# Shaping a nanobody against a SnoaL-like domain protein

The target is a SnoaL-like domain protein from Thermaceae: MTRARYEAYIRRFNAQDLSVFEEFLWPEVRVLNGTLELLGREAMQAHYARIWRTFRETLEIERWVGDGEGVAVQMRAHFEALRDDPASPFGPVAAGERFEFEGLVLYRVQDGRFTEIRVAYNRFTHTDREGRKRELGIPH

The starting binder is a 114-residue nanobody (VHH): DVQLQESGGGLVQAGGSLRLSCAASGSISSFRNVGWWRQAPGKEREFVARIYSDGSTTLADSVKGRFTISIDSAENTLALQMNRLKPEDTAVYYCFAVGPGQYWGQGTQVTVSS

Folding the sequences together gives this model.
């Protein structure tokens, strides 16, 4: 996995292009994100289709370390609720609420595709519609 | 187990006022936030108002200036004061709380007649 290929993945992710997962995920990809575990590319697609129905999600890569077998990044992710959702993955949200993830993501790579994705949180914050920020704690 | 019970719903004329209450089996002030959502017939459930543990509040644009959310710590209840009610406010109103988990009440009907 080259940096240029990884950046292409991020651009399509940030465009909310669900087809990106067909190109970049191994069919049996394993995703570990806090208490969340997803097994398989279809589970990953369904998960992000659900998130992107409510949120605009934007990833920023602050640091990148990679070789042919893996990628590790320091990442910031921004979520903005575009609509009310009483059952969002982050709890009930109103349009205009925002969430921010800061942390590390480790990818295992085979044949230019992710076989495993692990997310470790440094910080998770919520910003209400009035701009007030709150720490949410780190998912385990 | 946290349980939430709404009360105070009913029929009211347009321009009138109504006060909803939500009683909790645990301490209301211990949640990260508590609030109200509503669902009108044939519509999706929508946000109304929320109060956070630090006492700050947010309200939906459609109710700002008309609704007030508050906590009565002595009674351990969440309240929604609804003023200048409109027919568009007709809905089932749900109390919710977020803490270790997410908890919803059963709902109370508010009907605003013209």
């Amino acid at each position: 996995m080259t940096r240029a290929r990884y950046e292409a993945y991020i651009r399509r992710f940030n465009a909310q292009d669900l087809s990106v997962f067909e190109e970049f995920l191994w069919p049996e990809v394993r995703v570990l994100n806090g208490t969340l575990e997803l097994l398989g590319r279809e589970a990953m697609q369904a998960h992000y289709a659900r998130i992107w129905r409510t949120f605009r999600e934007t990833l920023e890569i602050e640091r990148w370390v990679g070789d042919g077998e893996g990628v590790a990044v320091q990442m910031r992710a921004h979520f903005e609720a575009l609509r009310d959702d009483p059952a969002s993955p982050f709890g009930p949200v109103a349009a205009g609420e925002r969430f921010e993830f800061e942390g590390l993501v480790l990818y295992r790579v085979q044949d230019g595709r992710f076989t495993e994705i692990r997310v470790a949180y440094n910080r998770f914050t919520h910003t209400d519609r009035e701009g007030r920020k709150r720490e949410l704690g780190i998912p385990h | 187990d946290v349980q939430l019970q709404e009360s105070g719903g009913g029929l009211v004329q347009a321009g009138g006022s109504l006060r909803l209450s939500c009683a909790a089996s645990g301490s209301i002030s211990s949640f990260r936030n508590v609030g109200w959502w509503r669902q009108a017939p044939g519509k999706e459930r929508e946000f109304v108002a929320r109060i956070y543990s630090d006492g700050s509040t947010t309200l939906a644009d459609s109710v700002k200036g008309r609704f007030t959310i508050s906590i009565d710590s002595a009674e351990n209840t969440l309240a929604l004061q609804m003023n200048r009610l409109k027919p568009e406010d007709t809905a089932v109103y749900y109390c919710f709380a977020v803490g270790p988990g997410q908890y919803w009440g059963q709902g109370t009907q508010v009907t605003v007649s013209s």

Residues are numbered sequentially along each chain, not by an antibody scheme. The site has two main parts. A target loop containing Pro86 and Pro92 meets the binder's framework and CDR3. A highly charged stretch of target strand and loop, from His126 to Arg134, meets CDR2 and nearby framework residues.

All structures and effects on binding here are computed, so they are plausible guesses rather than measurements. Each mutant is made from and compared with the working design, the best one so far.

## CDR3 and the target's Pro92 loop

Q: Could Q102I, in CDR3, cost the binder some of its grip on the target?

A: No, the predicted grip stays about as before. The binder's Gln102 rests against target Gly91 and Pro92, and isoleucine touches the same pair. Extra hydrophobicity seems to buy nothing, and the working design keeps glutamine.

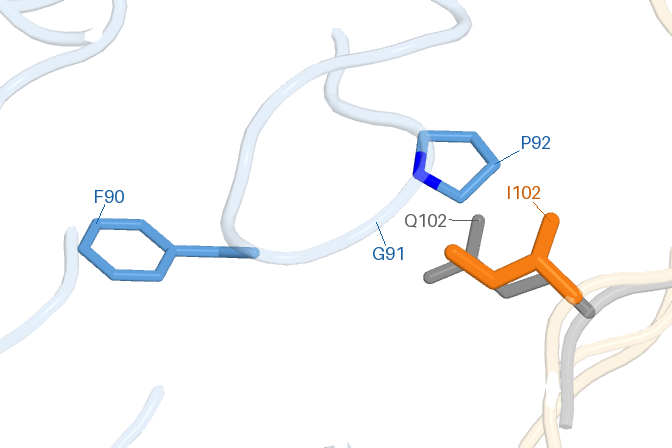
Q102I beside target Phe90, Gly91 and Pro92, with the old side chain gray, the new one orange and target residues blue. The close-ups each come from a single predicted structure, whose polar contacts are dashed; only those that persist from model to model count as bonds in the text.

Q: Does Q102N render the binder less effective at binding the target?

A: No, it is predicted to be more effective. Asparagine keeps the amide but is one carbon shorter, staying against target Pro92 while letting go of Gly91. The contacts alone do not explain the gain. Q102N enters the working design.

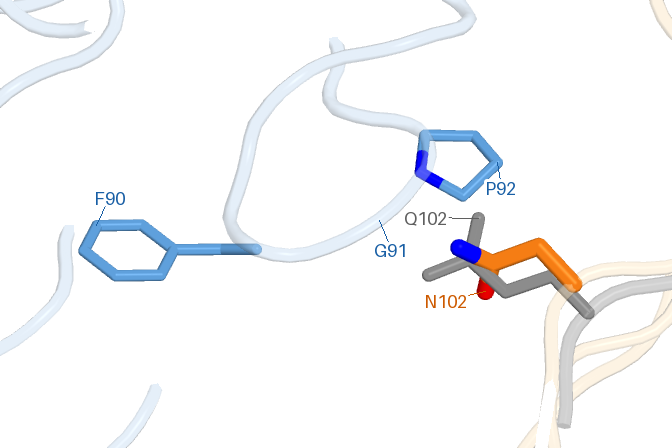
Q102N beside target Phe90, Gly91 and Pro92.

## CDR2 and the target's charged stretch

Q: For binding to the target, is the Y52N mutant an upgrade or a downgrade?

A: A large predicted downgrade. The binder's Tyr52 lies against target His126, Asp128 and Arg134, and a broad aromatic ring is well suited to flat histidine and arginine groups. With the small asparagine, the binder cannot be placed reliably, so Tyr52 stays.

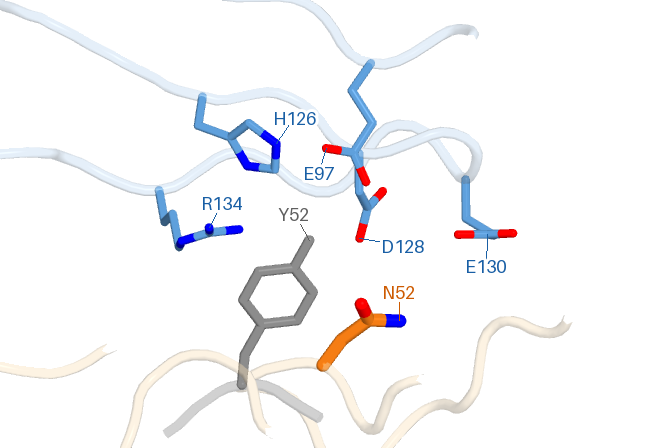
Y52N with target His126, Asp128, Arg134 and their neighbours.

Q: With Y52S, is binding tightened or loosened?

A: Greatly loosened, by the look of the prediction. Serine hydrogen-bonds to target Arg134 but gives up the ring's packing. Binder Arg50 also loses its hydrogen bond to the target's Pro92 backbone, while binder Thr58 trades contact with target Asp128 for a hydrogen bond to Arg132. The new bonds apparently cannot make up the loss.

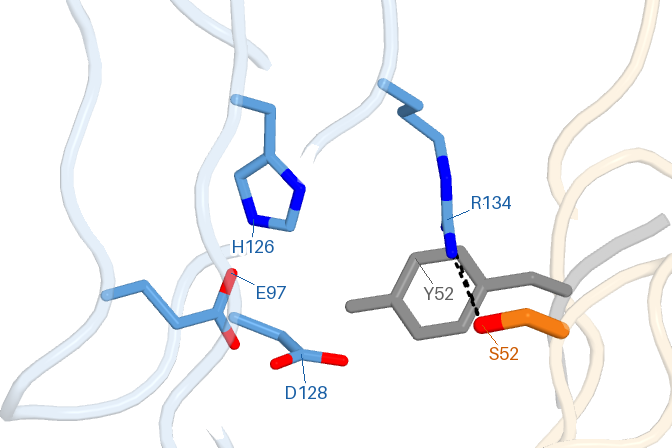
Y52S with target Glu97, His126, Asp128 and Arg134.

Q: Is the S56E mutant worth synthesizing if the goal is tighter binding?

A: No, it is expected to bind far worse. The binder's Ser56 touches target Arg132 and hydrogen-bonds to Arg134. Glutamate looks like a natural partner for these arginines, yet no dependable binding arrangement emerges. The longer side chain may not fit.

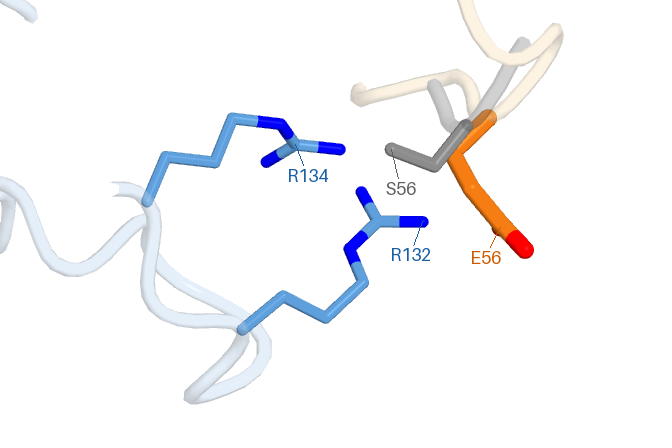
S56E near target Arg132 and Arg134.

Q: Should Y52E be avoided?

A: Yes, predicted binding drops sharply. Glutamate touches target Arg134 and forms a salt bridge with it, but lacks tyrosine's contacts with His126 and Asp128. Binder Arg50 and Thr58 change contacts as in Y52S, and binder Asn102 leaves target Pro92. A charge pair seems a poor exchange for the ring.

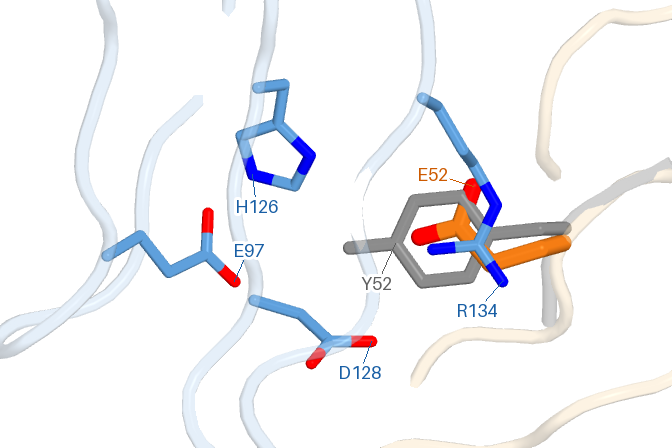
Y52E with target Glu97, His126, Asp128 and Arg134.

Q: Could T58L cost the binder some of its grip?

A: Yes, the modelled grip loosens greatly. Binder Thr58 sits against target Asp128, whereas the leucine mutant has no trustworthy placement. A larger, purely hydrophobic side chain is probably awkward among these charged residues.

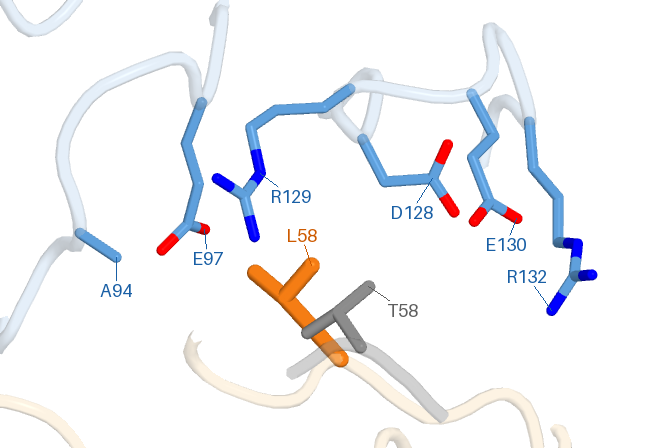
T58L with target Asp128, Arg129, Glu130, Arg132 and their neighbours.

Q: Does D54N render the binder less effective?

A: Yes, far less effective in the prediction. Binder Asp54 forms a salt bridge with target Arg134. Asparagine has nearly the same shape but no charge, and it leaves the complex uncertain, which suggests that the charge itself matters.

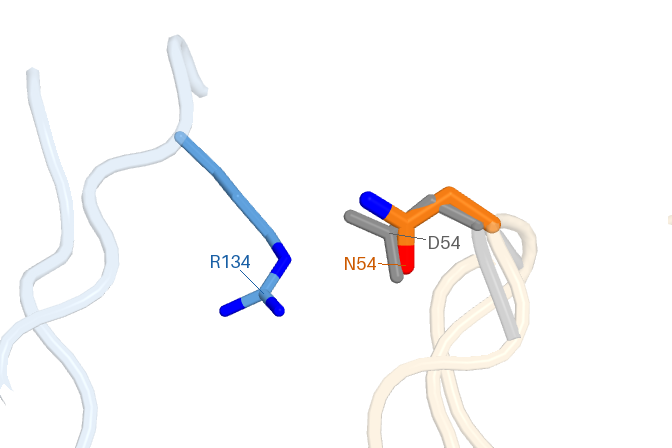
D54N laid onto the earlier design's pose, beside target Arg134.

Q: Is the Y52D mutant an upgrade or a downgrade for binding?

A: A steep downgrade, as computed. Aspartate contacts target Arg134 and pairs with its charge, but sits near the likewise negative Asp128, where tyrosine packs without repulsion. Binder Arg32 gains a hydrogen bond to the target's Phe90 backbone. Against that, the binder loses Arg50's bond and Asn102's contact with target Pro92, along with Thr58's contact with target Asp128.

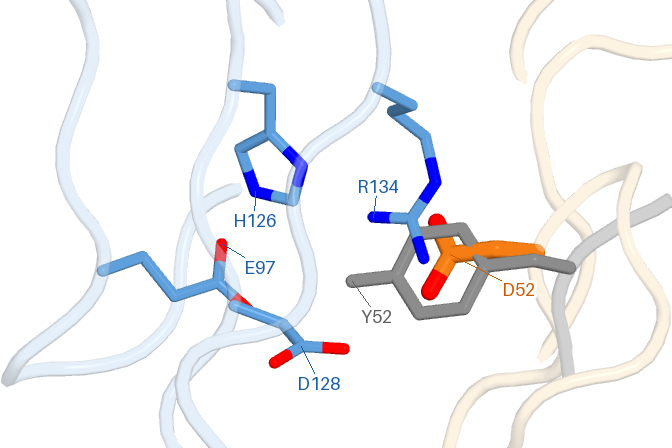
Y52D with target Glu97, His126, Asp128 and Arg134.

Q: With Y52R, is binding tightened or loosened?

A: Much loosened, according to the prediction. Arginine could in principle pair with target Asp128, but it would also approach the positive Arg134. With no reliable structure for this complex, repulsion is only a possible addition to the cost of losing the ring.

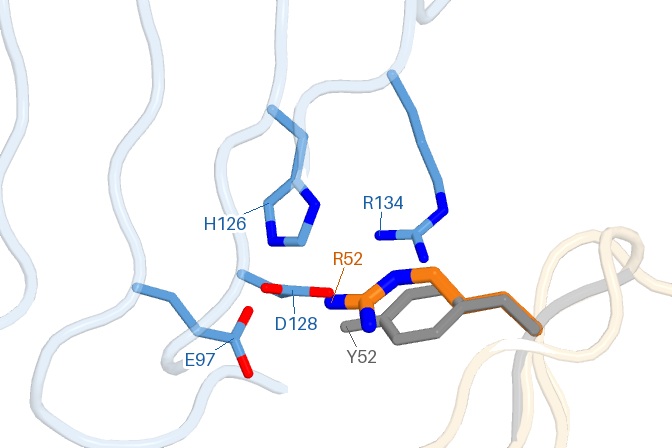
Y52R laid onto the earlier design's pose, with target Glu97, His126, Asp128 and Arg134.

Q: Is the Y52L mutant worth synthesizing for tighter binding?

A: No, its predicted binding is far weaker. Leucine offers hydrophobic bulk, yet the binder finds no convincing position on the target. Tyrosine's packing may depend on its flat shape, its reach or its hydroxyl.

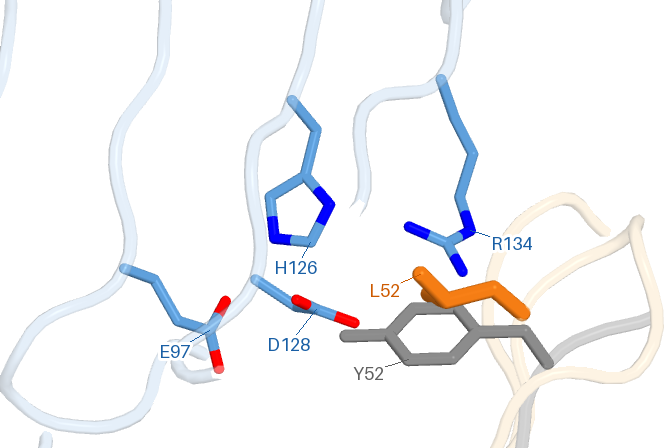
Y52L with target Glu97, His126, Asp128 and Arg134.

Q: Should S56A be avoided?

A: Not necessarily; it is predicted to be about neutral. Alanine keeps the contact with target Arg132 and drops the hydrogen bond to Arg134, so that bond appears dispensable. With nothing gained, the working design retains Ser56.

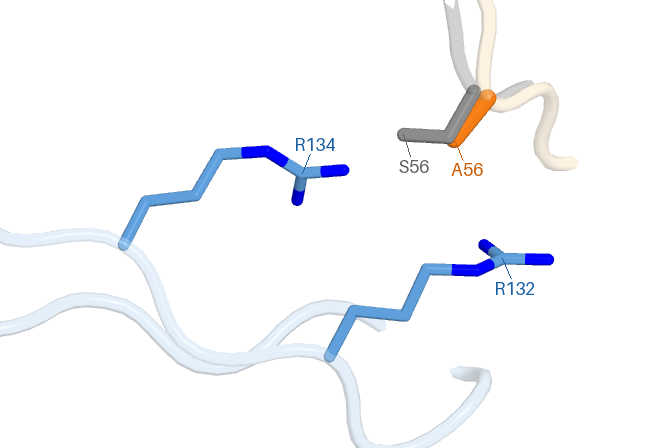
S56A near target Arg132 and Arg134.

Q: Could D54L cost the binder some of its grip?

A: Yes, the computed grip is much looser. Leucine cannot reproduce the salt bridge to target Arg134, and the binder's placement becomes unclear. As with D54N, the missing negative charge is a likely cause.

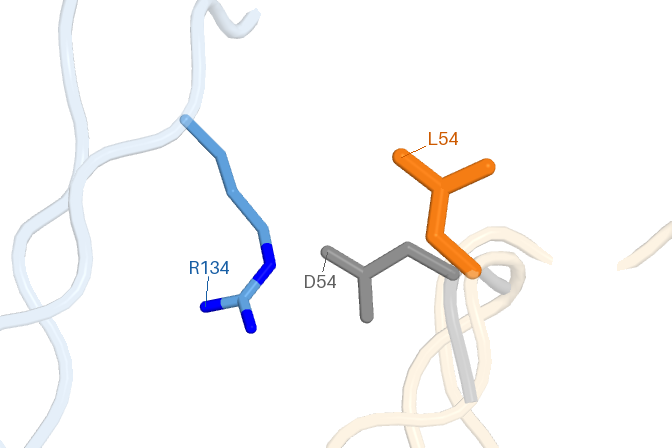
D54L laid onto the earlier design's pose, beside target Arg134.

Q: Does S56W render the binder less effective?

A: Yes, it is expected to be much less effective. Tryptophan puts a double ring where serine fits beside target Arg132 and Arg134, and no credible complex results. Since alanine is tolerated and glutamate is not, limited space is a reasonable inference.

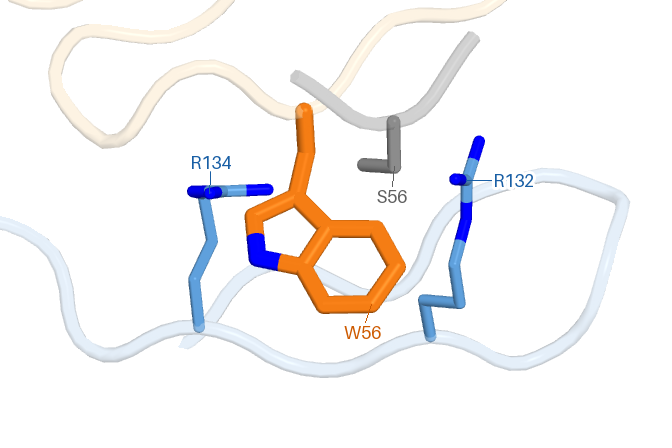
S56W near target Arg132 and Arg134.

Q: For binding, is the T58S mutant an upgrade or a downgrade?

A: A predicted upgrade. Serine lacks threonine's methyl group and exchanges packing against target Asp128 for a hydrogen bond to Glu130. Meanwhile, the binder's framework Lys64 loses its salt bridge to that glutamate and lies near the target's positive Arg129. The new bond or the smaller size may outweigh those costs. T58S joins Q102N in the working design.

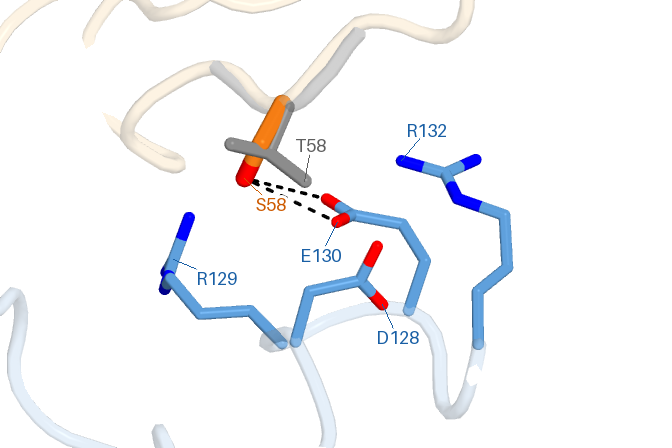
T58S with target Asp128, Arg129, Glu130 and Arg132.

## CDR2 across both parts of the site

Q: With R50N, is binding tightened or loosened?

A: Seemingly neither, as modelled. Binder Arg50 hydrogen-bonds to the target's Pro92 backbone and forms a salt bridge with Glu97, which asparagine only grazes. A new hydrogen bond from binder Ser56 to target Arg132 may compensate, or arginine's contacts may contribute little. Arg50 stays.

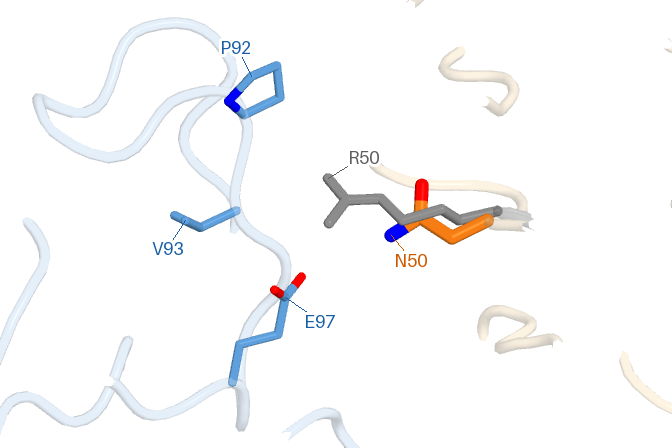
R50N with target Pro92, Val93 and Glu97.

Q: Is the S58D mutant worth synthesizing for tighter binding?

A: No, it is predicted to bind worse. Aspartate rests against target Arg129 and forms a salt bridge with it, but puts a negative charge near Glu130, serine's hydrogen-bond partner. Binder Lys64 recovers its bridge to target Glu130 and is clear of Arg129, while binder Arg50 and Phe96 lose their links to target Pro92. Repulsion and those losses plausibly dominate, and Ser58 stays.

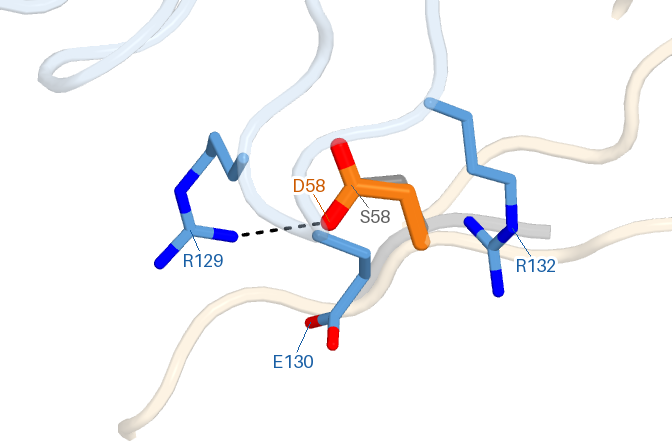
S58D with target Arg129, Glu130 and Arg132.

Q: Should S56A be avoided now that the working design carries Ser58?

A: Not necessarily; predicted binding is again about unchanged. Alanine still touches target Arg132 and lacks the hydrogen bond to Arg134. The mutation is not carried forward.

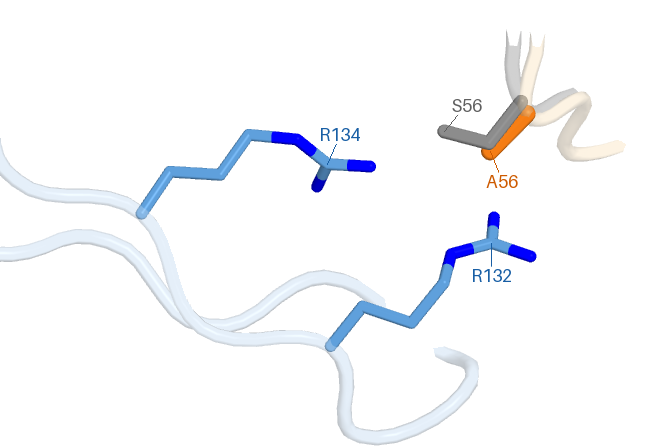
S56A beside target Arg132 and Arg134.

## The whole interface

The best design overall carries T58S/Q102N: DVQLQESGGGLVQAGGSLRLSCAASGSISSFRNVGWWRQAPGKEREFVARIYSDGSTSLADSVKGRFTISIDSAENTLALQMNRLKPEDTAVYYCFAVGPGNYWGQGTQVTVSS

It is predicted to bind far better than the starting design, though confidence in its modelled interface is only moderate.

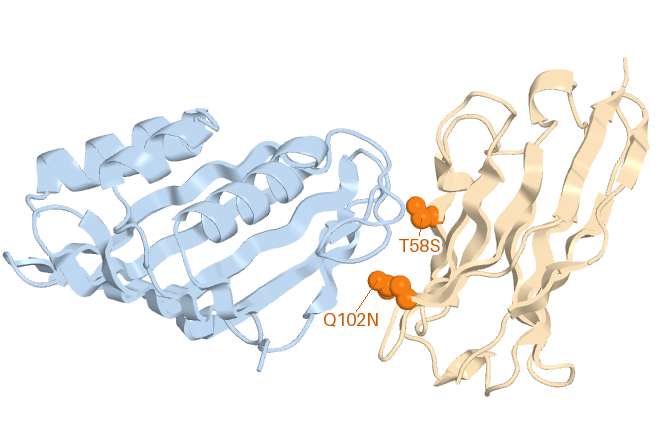
The final complex, with the target pale blue, the binder pale orange and the T58S/Q102N side chains as orange spheres.

The predictions favor a binder that keeps Tyr52 and Asp54 facing target Arg134. Every replacement tried for Tyr52, whether polar, charged or aliphatic, fares far worse, as do both uncharged replacements for Asp54. Nearby binder positions prefer small side chains: serine or alanine at 56, and serine at 58, within hydrogen-bonding reach of target Glu130. Position 50 tolerates asparagine in place of arginine.

Against the target's Pro92 loop, the predictions favor asparagine over glutamine or isoleucine at binder position 102. The binder's Trp37, Phe47, Phe96, Val98 and Trp104 give that loop a largely aromatic surface to rest on, although no mutant tests them.

The changes to avoid, on these predictions, are replacing the tyrosine at 52, neutralizing 54, adding bulk at 56 or 58, and placing an acid at 52, 56 or 58 simply because a target arginine is near.